Notes on a minibinder against sulfur reduction protein DsrE

The binder covers an exposed strand at the C-terminus of DsrE, from a Thermoproteota archaeon, and the helical surfaces on either side. All complex structures here are predictions, and effects on binding are computed from their interfaces rather than measured.

Target sequence: MSSLLVVLTKPPYGREDALGAAYTALACAEKGISSTLLLVGDGVYAAMRGQRPQGPSIEDLLYASYPDVKLLVDGKSMEERGIRRDELVEHAKVADQKEIAKAAMEASWVLVF

Starting binder, 63 residues: MLKKLKEVADEMAEKELTAEEVVEAFNKRGIKAELDKDYPVVVNLFEGSKKAFDRVIDVIMSN

Binder Val41, Val43 and Leu45 pair through their backbones with target Val110 and Val112. The binder's first helix lies along target Tyr23, Ala27 and Lys31, while its third covers target Val7, Thr9 and Ile100. Each swap is made on the incumbent, the best design so far, which stays unless a swap improves on it.

1. The V56A variant is predicted to bind neither better nor worse than the starting design. In the third helix, valine rests against target Ile100, whereas the shorter alanine only grazes target Val40. Binder Phe46 loses target Lys10 and Asp17, and binder Arg55 loses its salt bridge to target Asp74, at no evident cost.

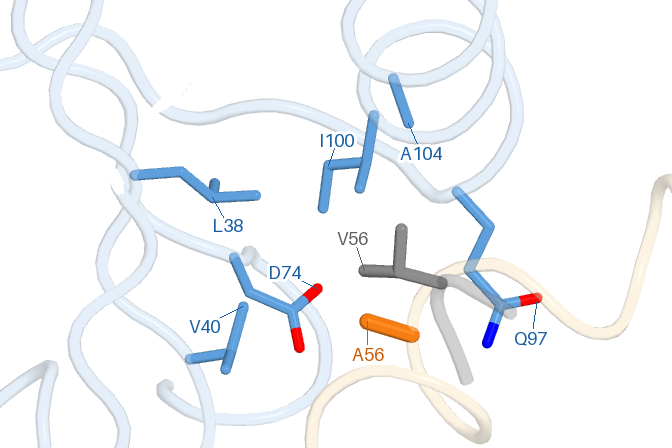
V56A near target Val40 and Ile100, with the old side chain gray, the new one orange and target residues blue. Throughout, dashed lines are the polar contacts of just the one model drawn; the text follows the consensus of the predictions, so the two can differ.

2. Carrying K6R, the modelled complex appears about as stable as the incumbent's. The first-helix lysine lies against target Tyr23. Arginine keeps that contact, hydrogen-bonds to the same tyrosine, reaches target Ala27 and forms a salt bridge with target Glu30. The new polar bonds may only repay the cost of shedding water.

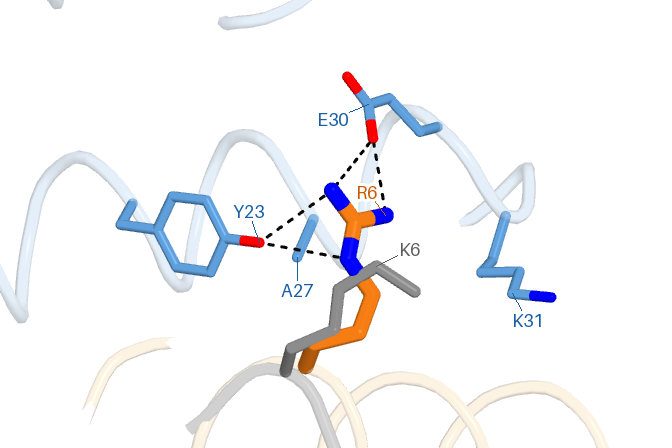
K6R with target Tyr23, Ala27, Glu30 and Lys31.

3. The predicted effect of N44Y on binding is favorable, and this design becomes the incumbent. On the pairing strand, asparagine hardly reaches target Val112, while tyrosine settles against it. The broad ring probably covers this hydrophobic side chain better than a small amide can. Binder Leu5, Met12 and Ser49 also gain contacts along the target strand, although binder Leu45 loses target Leu111.

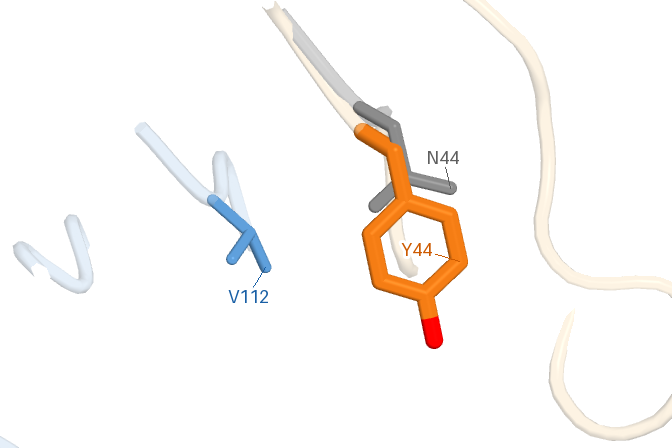
N44Y with target Val112.

4. Note: Y44L is expected to weaken the complex. Leucine still meets target Val112, but binder Leu5 loses target Phe113 and binder Met12 loses target Leu111. A hydrophobic contact at this strand position seems insufficient by itself, and the ring may help seat the rest of the binder.

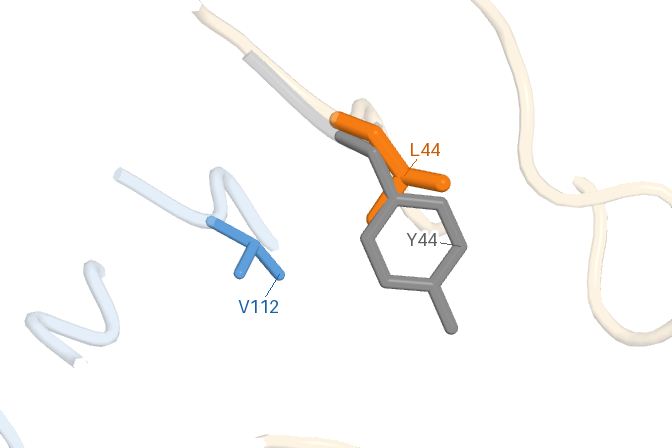
Y44L with target Val112.

5. Should R55N be made, recognition of the target is predicted to continue much as before. The third-helix arginine forms salt bridges with target Asp74 and Glu80 and a hydrogen bond with target Ser77, while asparagine holds no lasting contact. Relief of repulsion from target Lys76, plus a new salt bridge between binder Glu14 and target Lys31, may offset the loss.

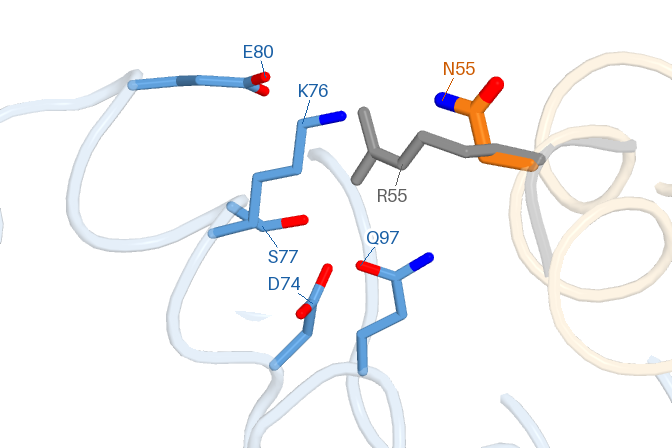
R55N with target Asp74, Lys76, Ser77 and Glu80.

6. The A19Y variant shows reduced predicted binding. In the second helix, alanine only brushes target Trp109, and tyrosine makes fuller contact. However, binder Leu5 and Met12 let go of target Phe113 and Leu111, and binder Arg55 loses target Glu80. The added bulk may disturb the fit elsewhere.

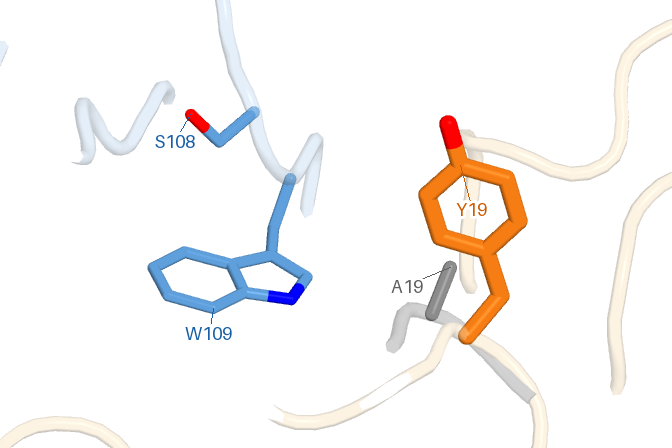
A19Y with target Ser108 and Trp109.

7. In the model, the L45P variant looks like a worse binder than the incumbent. Proline keeps leucine's contact with target Phe113 and touches target Val112, but the backbone hydrogen bond to that valine disappears. Proline has no amide hydrogen to donate, so interrupted strand pairing is the likely cause.

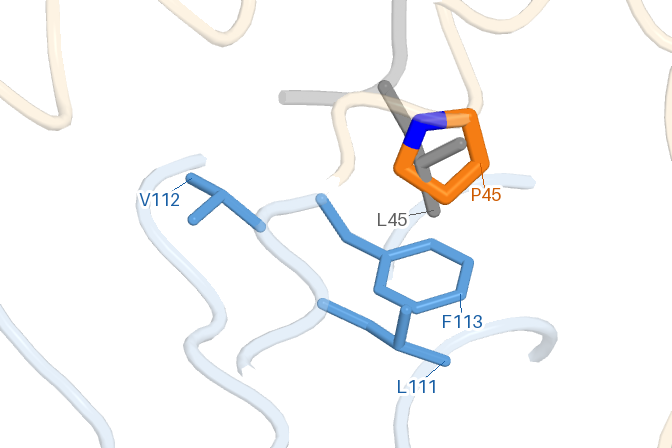
L45P with target Leu111, Val112 and Phe113.

8. With Y44V, the predicted complex appears less stable than the incumbent's. Valine generally suits strands, yet it scarcely reaches target Val112, which tyrosine covers. As with leucine here, binder Leu5 and Met12 lose target Phe113 and Leu111, suggesting that smaller aliphatic groups cannot stand in for the ring.

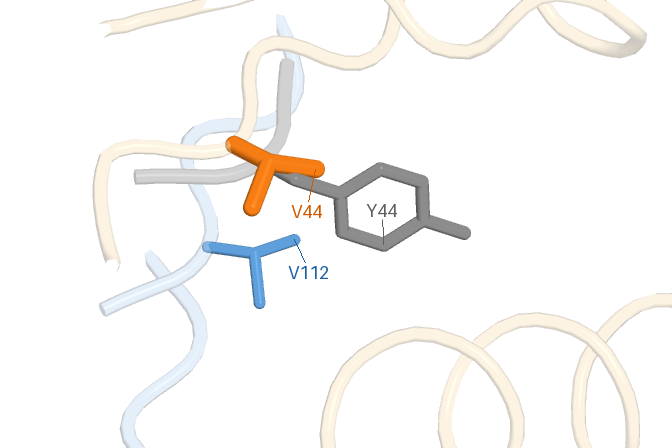
Y44V with target Val112.

9. The computed effect of V56A, now made alongside Tyr44, is favorable, and the design with both swaps becomes the incumbent. Position 56 trades target Ile100 for a full contact with target Val40. Binder Ile60 also reaches that valine, and binder Val59 meets target Lys76 and Glu80. The smaller side chain plausibly lets the third helix settle differently. Since the swap is neutral in design 1, its benefit appears to depend on binder Tyr44.

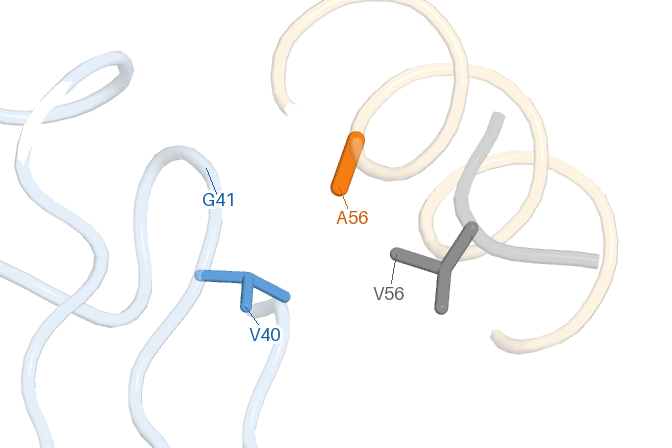
V56A with target Val40 and Gly41, the old binder overlaid on the new pose.

10. F46L is expected to weaken the complex. In the loop after the pairing strand, phenylalanine spans target Asp17 and Phe113, while leucine keeps only the latter. Nearby, binder Ser49 loses target Val112 and Phe113. The larger, flat ring probably fills this site better.

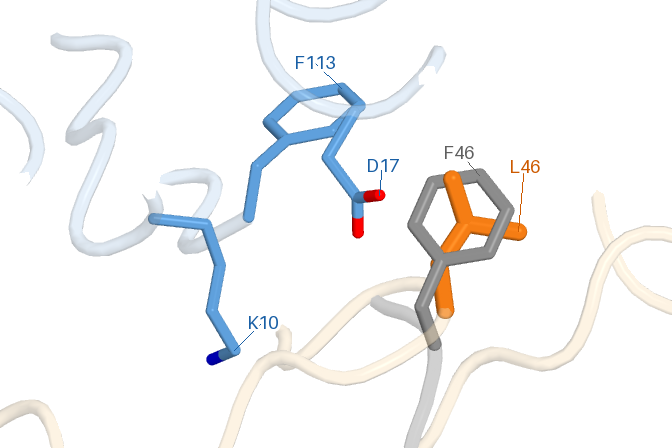
F46L with target Lys10, Asp17 and Phe113.

11. If L45V is made, recognition of the target is predicted to deteriorate. Valine preserves both the strand's hydrogen bond to target Val112 and the contact with target Phe113, so local contacts do not explain the result. The binder shifts as a whole, however, separating its Ser49 from the target strand and its Ala56 from target Val40.

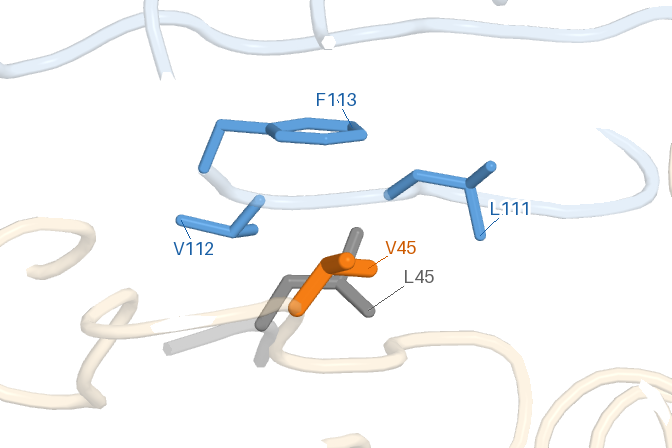
L45V with target Leu111, Val112 and Phe113.

12. The M61F variant shows reduced binding in the model. At the end of the third helix, methionine lies against target Gln97, while phenylalanine finds no stable partner. Binder Val59 moves from target Lys76 and Glu80 to target Gln97. A rigid ring may be unable to follow the flexible methionine's path.

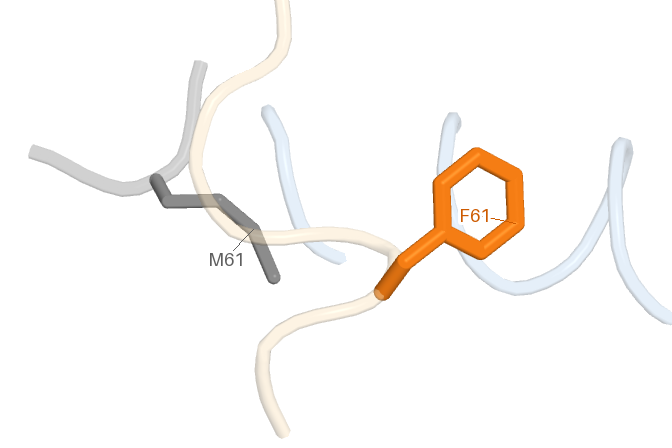
M61F, with the old binder overlaid on the new pose and no target residue near enough to draw.

13. The M12L variant is predicted to be a far worse binder than the incumbent. From the first helix, methionine reaches target Cys28, Trp109 and Leu111, linking the target's helix and strand. Leucine retains only the tryptophan, and binder Ala13 loses target Ile33. Both side chains are hydrophobic, so length and flexibility probably make the difference.

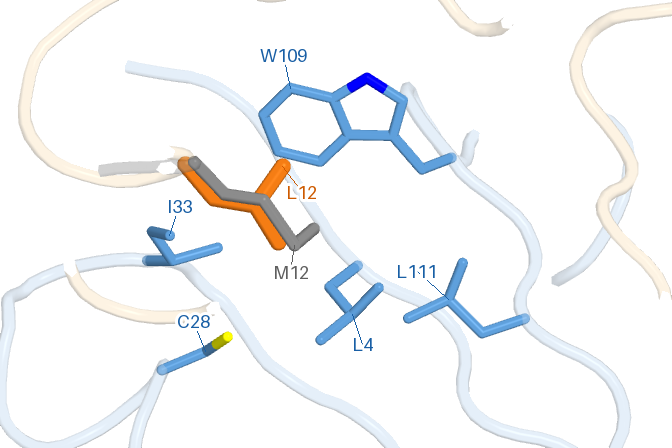
M12L with target Cys28, Ile33, Trp109 and Leu111.

14. Carrying L17V, the modelled complex appears much less stable than the incumbent's. This loop residue keeps its backbone hydrogen bond to target Trp109 and even gains packing there. Meanwhile, binder Ala9 and Ala13 lose target Cys28 and Ile33. Branching close to the backbone may displace the neighboring first helix.

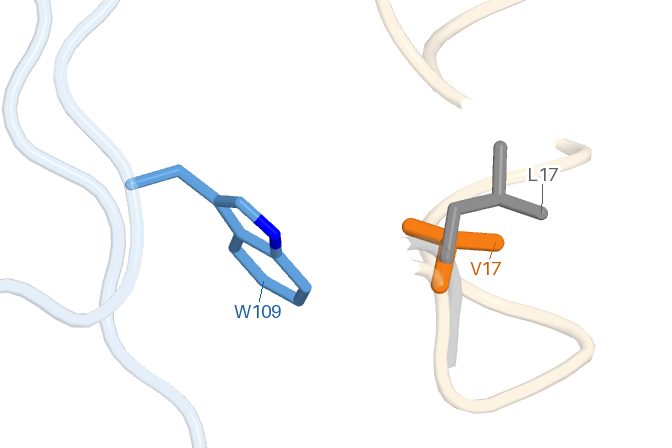
L17V with target Trp109.

15. The predicted effect of M1Y on binding is strongly unfavorable. At the binder's N-terminus, either side chain touches target Glu16. Elsewhere, binder Glu47 loses its backbone hydrogen bond to target Lys10, and third-helix contacts rearrange. These changes do not clearly account for so large a decline.

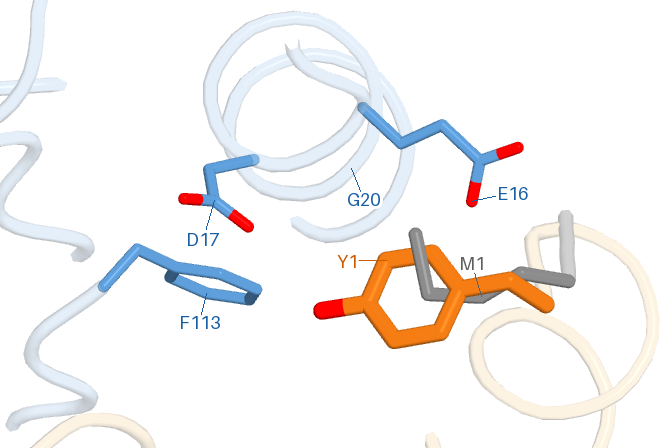
M1Y with target Glu16, Asp17, Gly20 and Phe113.

16. Note: A9S is expected to loosen the complex. The first-helix alanine nestles against target Ala27 and Cys28, and serine keeps only the former. Binder Ala56 also loses target Val40. A hydroxyl is probably hard to accommodate in this snug, largely nonpolar spot.

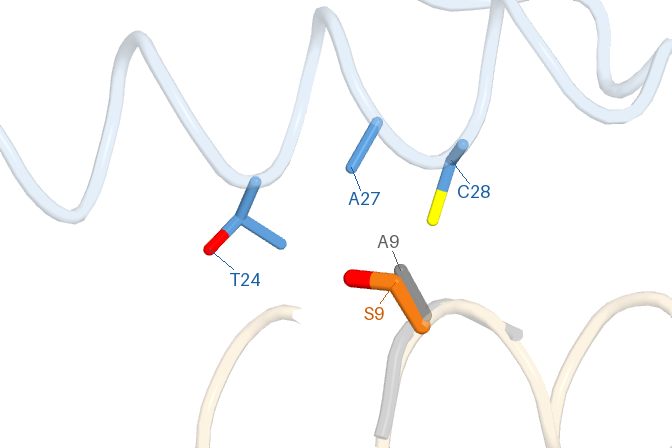
A9S with target Thr24, Ala27 and Cys28.

17. Should D10W be made, recognition of the target is expected to decline. The first-helix aspartate forms a salt bridge with target Lys31. Tryptophan still touches the lysine and hydrogen-bonds to the backbone of target Ala27, but the charge pair is gone, and binder Ala9 and Met12 both lose target Cys28. Lost charge and added bulk may each contribute.

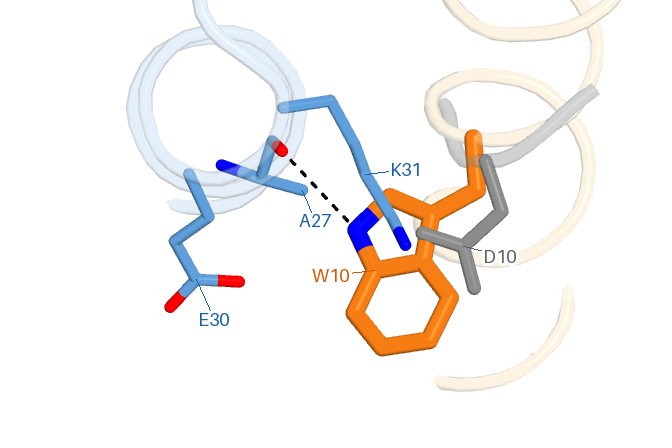
D10W with target Ala27, Glu30 and Lys31.

The best design overall is design 9, which carries N44Y and V56A. It is predicted to bind far better than the start, and its interface is modelled with confidence.

Final sequence: MLKKLKEVADEMAEKELTAEEVVEAFNKRGIKAELDKDYPVVVYLFEGSKKAFDRAIDVIMSN

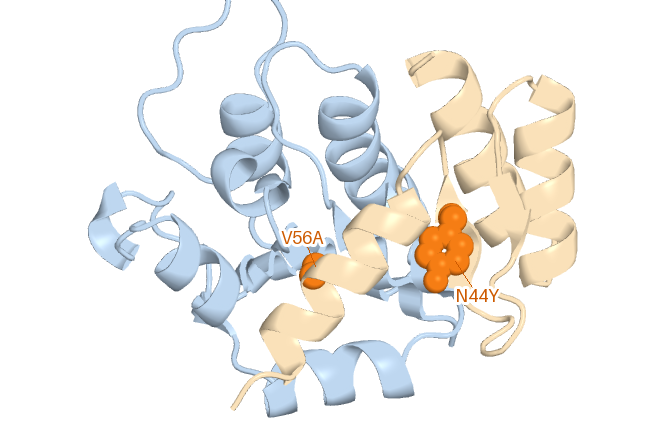
The final complex, with the target pale blue, the binder pale orange and the N44Y and V56A side chains as orange spheres.

Against this target, the predictions favor unbroken backbone pairing of binder residues 41, 43 and 45 with target Val110 and Val112. Along that stretch of the binder they prefer tyrosine at 44, leucine at 45 and phenylalanine at 46. With Tyr44 present, they favor a small alanine at 56, facing target Val40.

On the binder's first helix, they favor alanine at 9 and a long, flexible methionine at 12 against target Cys28, with aspartate at 10 opposite target Lys31. Salt bridges from binder positions 6 and 55 bring little predicted benefit. The models argue against proline in the pairing strand, valine at binder positions 17, 44 or 45, a hydroxyl at 9, and the bulky aromatics tried at 1, 10, 19 and 61.